# Minibinder variants against a Streptomyces PadR family regulator

The target is a PadR family transcriptional regulator from Streptomyces.

Target sequence: MSEVRLTTPSFLVLGIIDKLGEASPYDVKVEAARTVAPFWSMPHAQVYAQCDRLLEAGLLSEVRQPGGRNRRLMSLTEEGAAALRGWLADPSFVPVEARERGILKLWFGASPRVHAPVQIDEHRRTLGEYEGLADEVGELLTRGQREALEFGIRYERMMVDFWQWVESREP

Starting binder sequence: GRPRGTEAEIRRKRAEYEAAADAYIAAMRIVDADGTEGNRDRLKRLAYKMRFRYLYLEALLNSR

A model of the two together, with the target as the first chain:
Amino acid sequence: MSEVRLTTPSFLVLGIIDKLGEASPYDVKVEAARTVAPFWSMPHAQVYAQCDRLLEAGLLSEVRQPGGRNRRLMSLTEEGAAALRGWLADPSFVPVEARERGILKLWFGASPRVHAPVQIDEHRRTLGEYEGLADEVGELLTRGQREALEFGIRYERMMVDFWQWVESREP
Amino acid sequence: GRPRGTEAEIRRKRAEYEAAADAYIAAMRIVDADGTEGNRDRLKRLAYKMRFRYLYLEALLNSR
């Protein structure tokens, strides 16, 4: 086994299985959707493909549960855990590609007066939910969850500010 | 801190999460059968709701 090239989807799968301890590909799919999808989403089929690749590379191991379901339960091997630790320690930067449907519409000439009120309302609602979560259970979150929530709060505040600015500039 | 999960509050938040998760799973099956942009947009909205409720519930469970 010479080289195994891993990508962010690979490490997402490893990270989720590490958190869960033991998981099927279905468990990984659901966990990703309910936790990290805002930061990194991937097609459901890619989850299964990554699980298979990681098993072949020896970074995951699998036990099949006999019986009616025949579930595939995967866990990290020692090599998989080491790969995950190396990735988490790697400070390399890659520029973000944001998928902002509203900005794309502005770029193509959509009316700020039509779009800004909706954007402001939705981002304010989300901001209120995040601020409420922080107030109510913020001290109970893990450090990583608190940092991710803080990112969400700052992002939503910036989006409200941006769309208010867009609205105010409408000729 | 201050917010502690009472049994009643945990039960209520678990029910909210489970309802959101059920809706998400149903929408996921629809996207698998018919992956229009509209169905995918609905799936994203449901994933967002499921995620918010899950994080809240997880925080309460960790406080026990």

All structures and outcomes described here are computed predictions rather than measurements, and real binding may differ.

## Design 1: S63N

Replacing S63 in the binder's second helix with asparagine leaves predicted binding about the same. Neither the starting design nor this variant can be placed reliably on the target, so there are no contacts to compare for these two small polar residues. S63 stays.

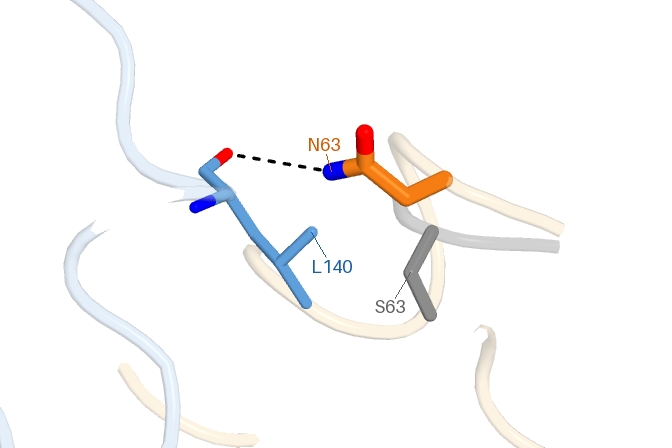
The S63N replacement beside target L140, with the old side chain in gray, the new one in orange and the target in blue. Only one of the repeated predictions is pictured each time, with dashes for its possible hydrogen bonds; the text goes by what most predictions agree on, which may be fewer bonds.

## Design 2: M28R

M28R, in the first helix, gives a poorer predicted binder than the start. A flexible hydrophobic side chain becomes a positively charged one, but neither design has a dependable bound position from which to explain the loss. The replacement is dropped.

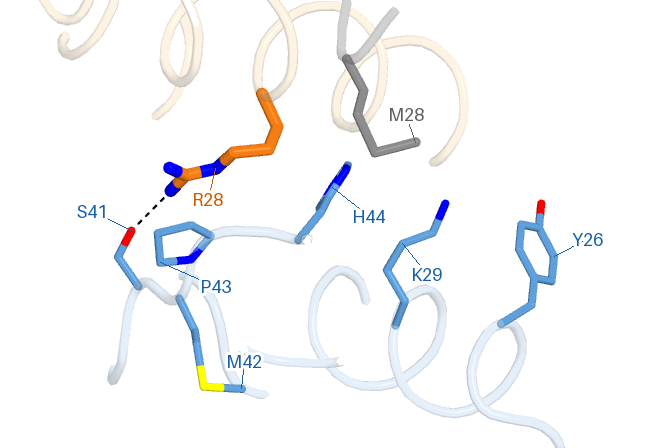
M28R with target residues Y26, K29, S41, M42, P43 and H44.

## Design 3: Y24W

With Y24W in the first helix, computed binding is essentially unchanged. This variant does take up a defined position, with the larger ring of W24 resting against target V30 and A33. Those small nonpolar residues are plausible partners for tryptophan, yet the contact brings no overall advantage, and Y24 is retained.

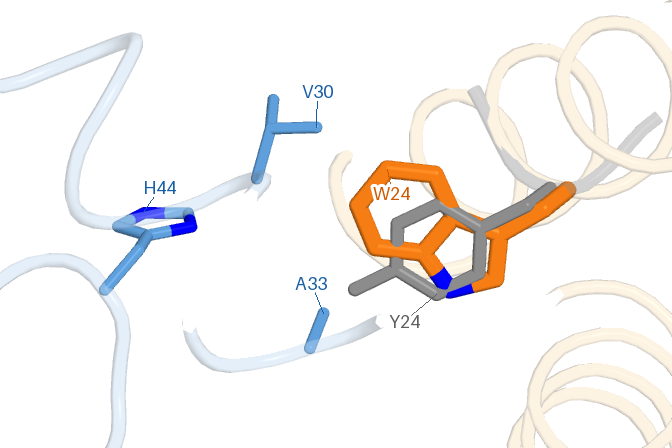
Y24W alongside target V30, A33 and H44.

## Design 4: L43Y

The L43Y design, altered in the second helix, is predicted to bind more weakly. Tyrosine is bulkier and more polar than leucine, but the binder's placement is uncertain with either, so the cause is unclear. L43 is kept.

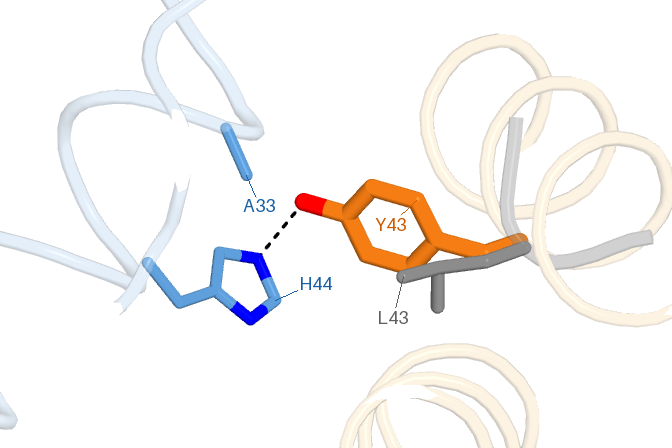
L43Y shown with A33 and H44 of the target.

## Design 5: D41Q

D41Q, also in the second helix, is expected to reduce affinity. It removes a negative charge and lengthens the side chain. No trustworthy contacts are available to account for the result, and the start remains the best design so far.

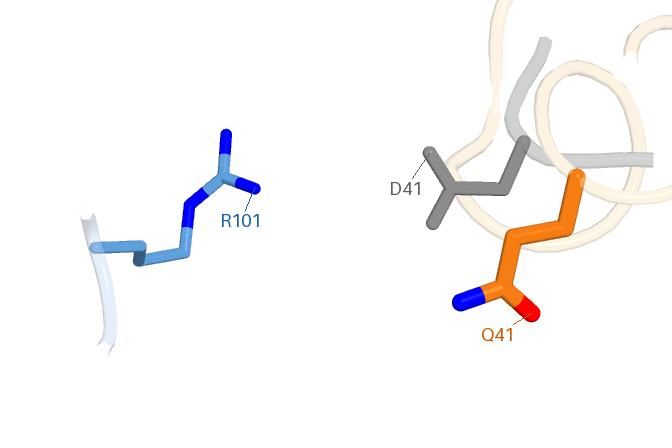
D41Q and target R101.

## Design 6: Y17W

Computed binding goes down with Y17W in the first helix. The residue stays aromatic but loses its hydroxyl and gains bulk. With the complex poorly defined before and after, neither change can be singled out, and Y17 stays.

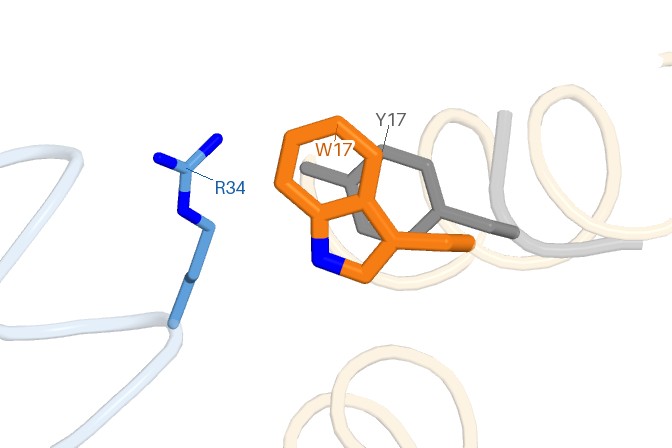
Y17W next to target R34.

## Design 7: Y54W

Y54W, in the second helix, makes no real difference to predicted binding. The larger ring leaves the binder's position as uncertain as before, so little can be inferred about what this site prefers. The replacement is not carried forward.

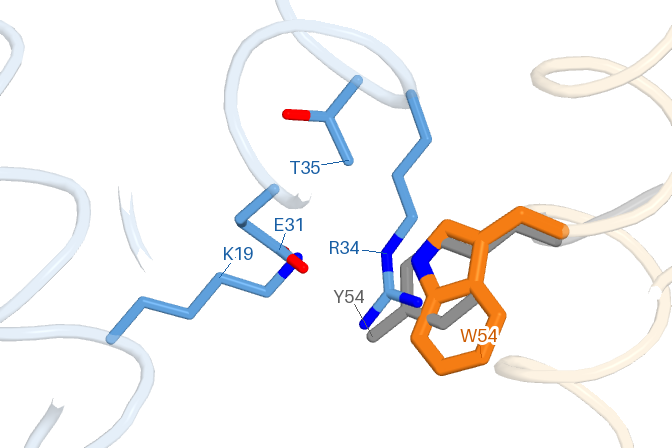
Y54W with target K19, E31, R34 and T35.

## Design 8: I25F

With I25F in the first helix, the binder is predicted to bind more tightly than the start. It now has a defined position on the target, where F25 lies against target V30. A phenyl ring reaches farther than isoleucine and may cover this hydrophobic side chain more effectively. Removing a beta-branched residue could also favor the helix. This becomes the best design so far.

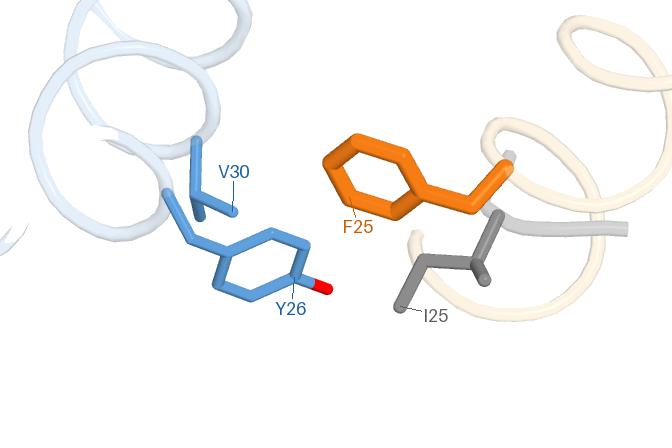
I25F beside target Y26 and V30.

## Design 9: R51I and E58Q

Adding R51I and E58Q, both in the second helix, makes predicted binding far weaker than that of the I25F design. Beforehand, binder R51 lies across target A33, R34 and P38. Binder E58 forms a salt bridge with target K19 and a hydrogen bond to target Q145, although it also sits near the like charge of target E31.

Afterward, the binder can no longer be placed reliably. Losing the charge pair at position 58 could be responsible, as could putting a branched, nonpolar residue at position 51, but the effects cannot be separated. Both replacements are discarded.

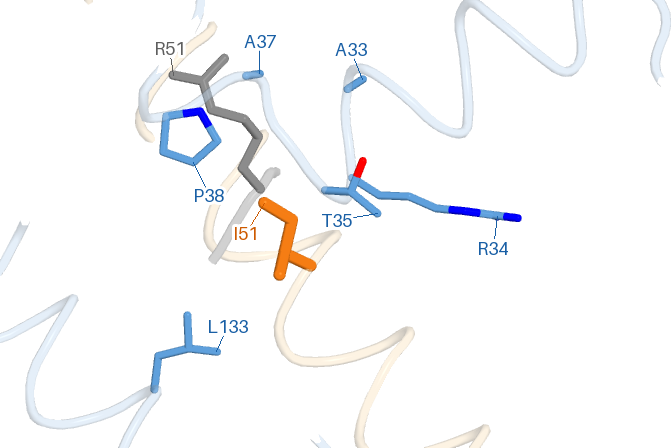
R51I among target A33, R34, T35, A37, P38 and L133.

## Design 10: R51H

R51H on its own yields a better predicted binder than the I25F design. Where arginine rests against target A33, R34 and P38, histidine hydrogen bonds to the backbone of target R34 and T35 and fits against T35 and P38. A compact polar ring may suit the backbone groups available toward the end of this target helix.

Contacts shift elsewhere too. Binder Y48 trades a hydrogen bond to target E129 for contact with target P38, binder R53 forms a salt bridge with target E129, and binder P3 meets target L140. Target R101 loses both its salt bridge to binder E37 and its unfavorable closeness to binder K44. The gain may therefore partly reflect this wider adjustment. R51H is carried forward with I25F.

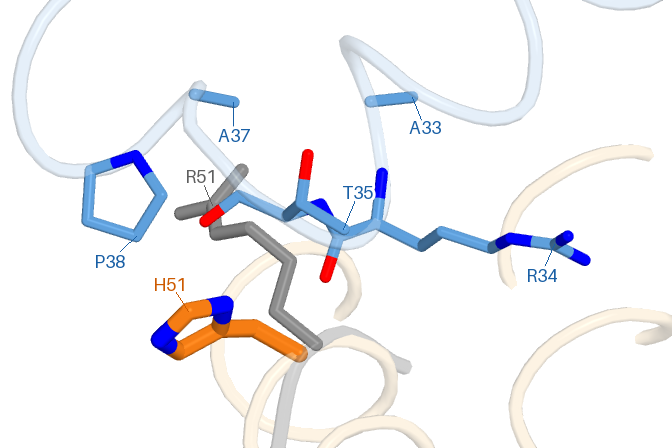
R51H with target A33, R34, T35, A37 and P38.

## Design 11: G1Y

Predicted affinity holds level with G1Y, in the binder's N-terminal loop. Neither glycine nor tyrosine makes a lasting contact with the target, so the added ring has no evident partner. The contact between binder P3 and target L140 disappears at no apparent cost. G1 is retained.

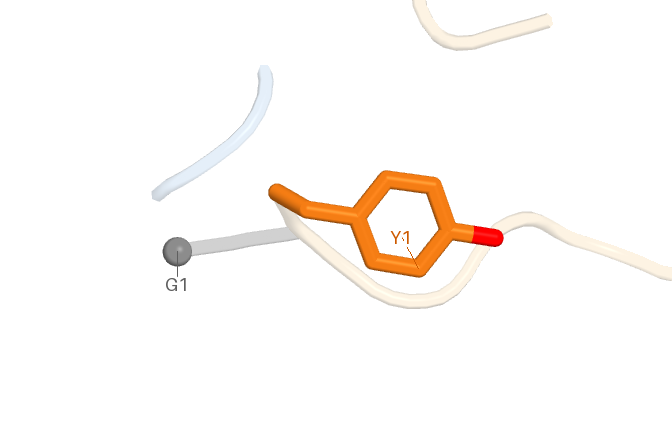
G1Y, with the old binder laid onto the new pose and no target residue close enough to draw.

## Design 12: A47M

A47M, in the second helix, is expected to enhance affinity. Alanine has no consistent contact with the target, whereas methionine reaches target A37 and P38. Its long, flexible side chain probably covers a nonpolar patch that a methyl group leaves exposed. The salt bridge between binder E37 and target R101 also returns. The best design so far now carries I25F, A47M and R51H.

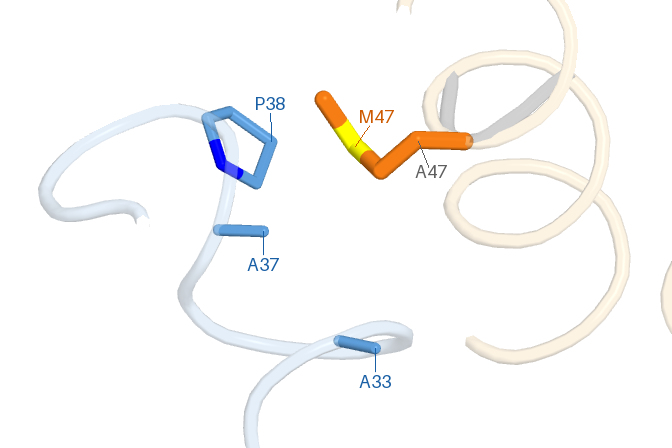
A47M near target A33, A37 and P38.

## Design 13: Y17F

Predicted binding is weaker after Y17F in the first helix. Binder Y17 both lies against target R34 and hydrogen bonds to it, while phenylalanine keeps only the ring contact. This points to the hydroxyl as a useful partner for the arginine, an inference that also fits the earlier loss with Y17W. Tyrosine stays.

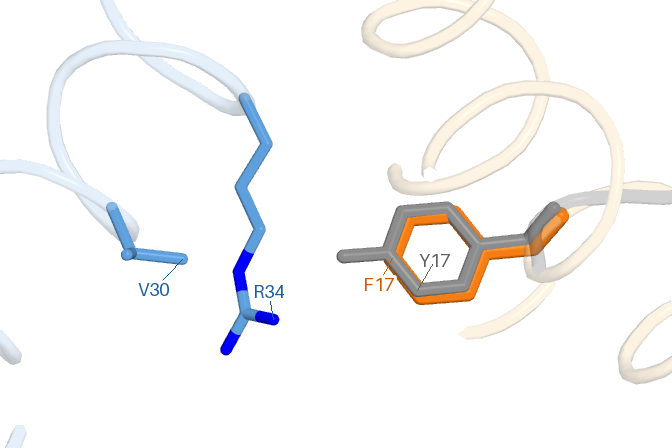
Y17F with target V30 and R34.

## Design 14: D41S

The D41S design is predicted to bind about as tightly as the best design so far. Binder D41 forms a salt bridge with target R101, and the short, neutral serine has no persistent target contact. That bridge seems dispensable, perhaps because binder E37 also pairs with target R101. Charge loss alone is thus a doubtful explanation for the D41Q result, although that design has a different background. D41 is kept.

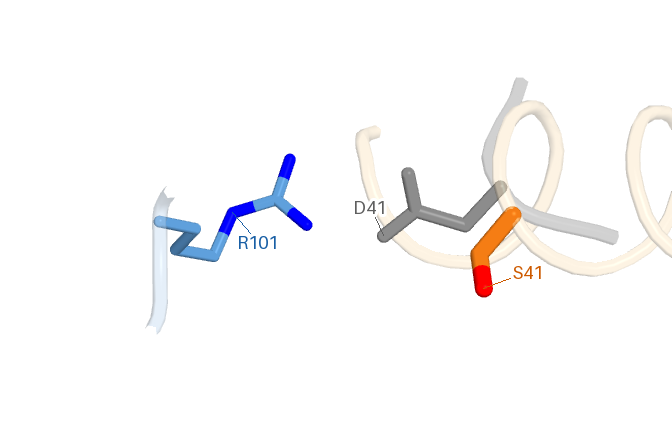
D41S beside target R101.

## Design 15: M28E and L55M

Computed binding goes up when M28E in the first helix is combined with L55M in the second. Binder M28 only grazes target K29 and H44, whereas E28 forms a salt bridge with K29. A preference for negative charge beside this lysine would also fit the poorer result with M28R.

At binder position 55, methionine preserves leucine's contact with target L133 and extends to target Q145. Either replacement could supply the gain, and neither is tested alone. Both join the best design so far.

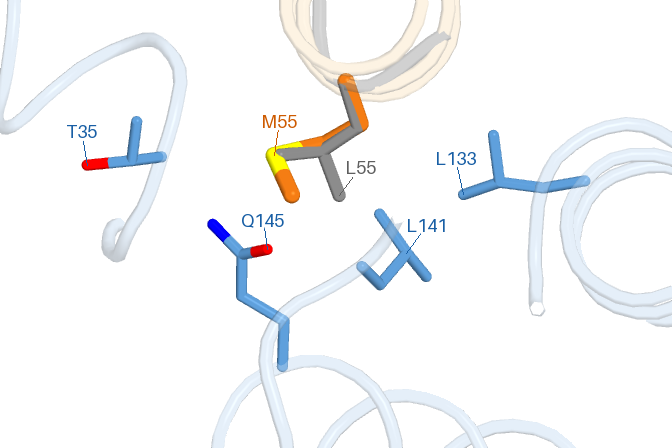
L55M with target T35, L133, L141 and Q145.

## Design 16: G5S

G5S, in the N-terminal loop, has no appreciable effect on predicted affinity. Neither residue engages the target steadily. Nearby, binder R2 gains a hydrogen bond to the backbone of target E136 and meets target E139, to which its own backbone hydrogen bonds. The salt bridge from binder E37 to target R101 is lost, so these changes may offset one another. G5 stays.

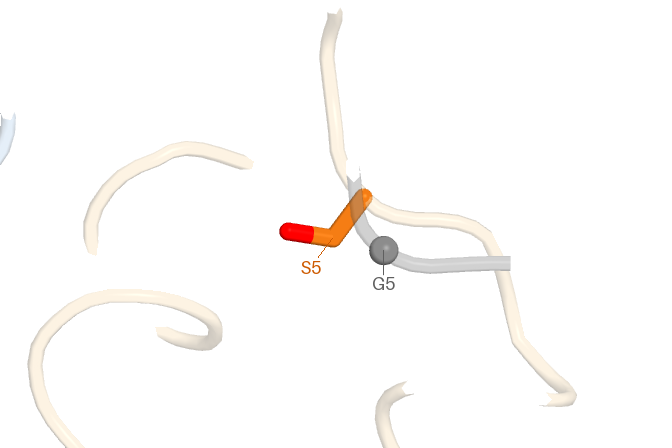
G5S, with no target residue near enough to be shown.

## Design 17: S63N

Made in the best design so far, S63N again leaves computed binding about where it was. Binder S63 touches target L140, and asparagine keeps that contact while adding a hydrogen bond to its backbone. So close to the binder's C-terminus, such a bond may do little more than replace one to water. The replacement is not adopted.

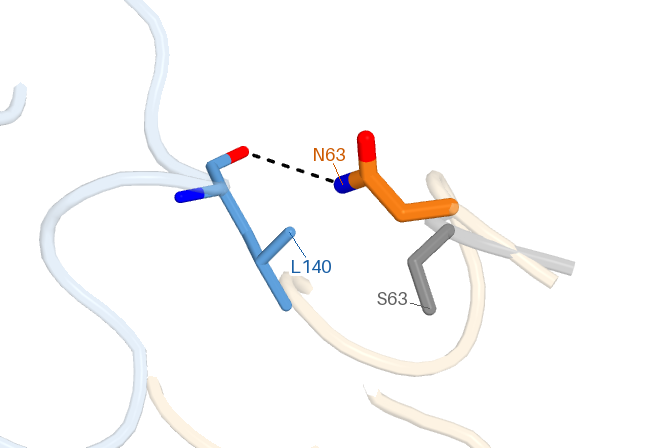
S63N next to target L140.

## Design 18: Y56T

Y56T, in the second helix, gives a comparable predicted binder. Binder Y56 lies over target L133, E136 and V137 and hydrogen bonds to E136, while the smaller threonine only brushes these residues.

New contacts elsewhere may compensate: binder K13 forms a salt bridge with target E136, binder M55 meets target T35, and binder L60 meets target V137. With no net gain, Y56 is retained.

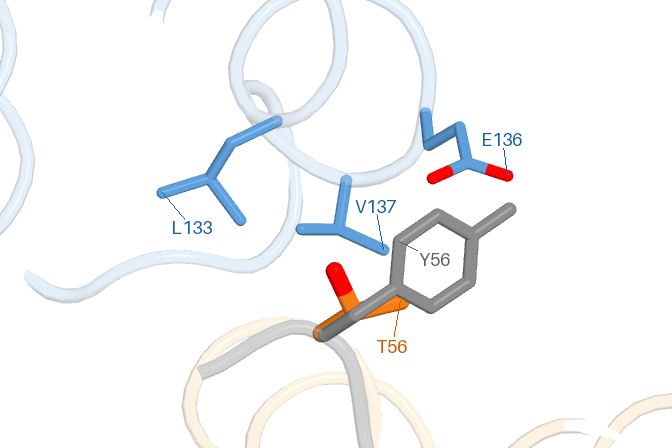
Y56T with target L133, E136 and V137.

## The overall best design

Design 15 is the best of the series, carrying I25F, M28E, A47M, R51H and L55M. It is predicted to bind far more tightly than the start, and its interface is modelled with confidence.

Final binder sequence: GRPRGTEAEIRRKRAEYEAAADAYFAAERIVDADGTEGNRDRLKRLMYKMHFRYMYLEALLNSR

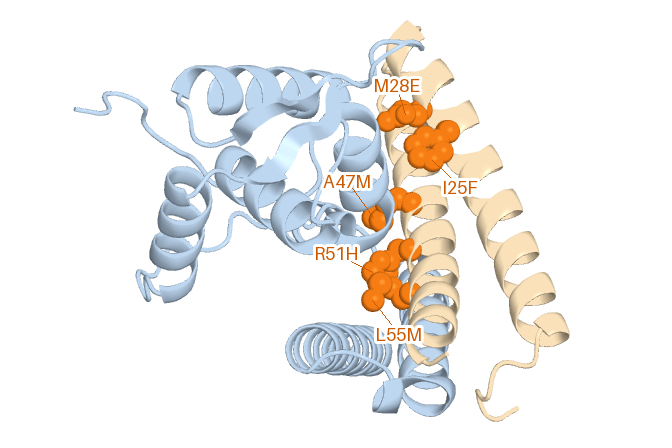
The whole final complex, with the target in pale blue, the binder in pale orange and side chains that differ from the start as orange spheres.

## What this target wants from a binder

The predictions favor a binder that covers the target helix from K29 to P38 with nonpolar contacts and well-placed hydrogen bonds. The clearest support is for phenylalanine at binder position 25 against target V30, methionine at 47 against target A37 and P38, and histidine at 51 bonding to the backbone of target R34 and T35. Tyrosine is preferred at binder position 17, apparently for its hydrogen bond to target R34. Binder Y24, Y48, M50 and Y54 complete this surface.

The binder's second helix also covers the target stretch from T126 to Q145, largely through F52, M55, Y56 and A59, though threonine is tolerated at 56. Complementary charges surround these contacts: binder E28 with target K29, binder E58 with target K19, binder R53 with target E129, and binder E37 and D41 with target R101. The benefits of E28, M55 and E58 are inferred from paired replacements, and D41 can give way to serine.

The predictions argue against arginine at binder position 28, phenylalanine or tryptophan at 17, and especially R51I combined with E58Q. L43Y and D41Q are also unfavorable in the starting design, for unclear reasons. The replacements tried near the binder's ends offer no predicted gain.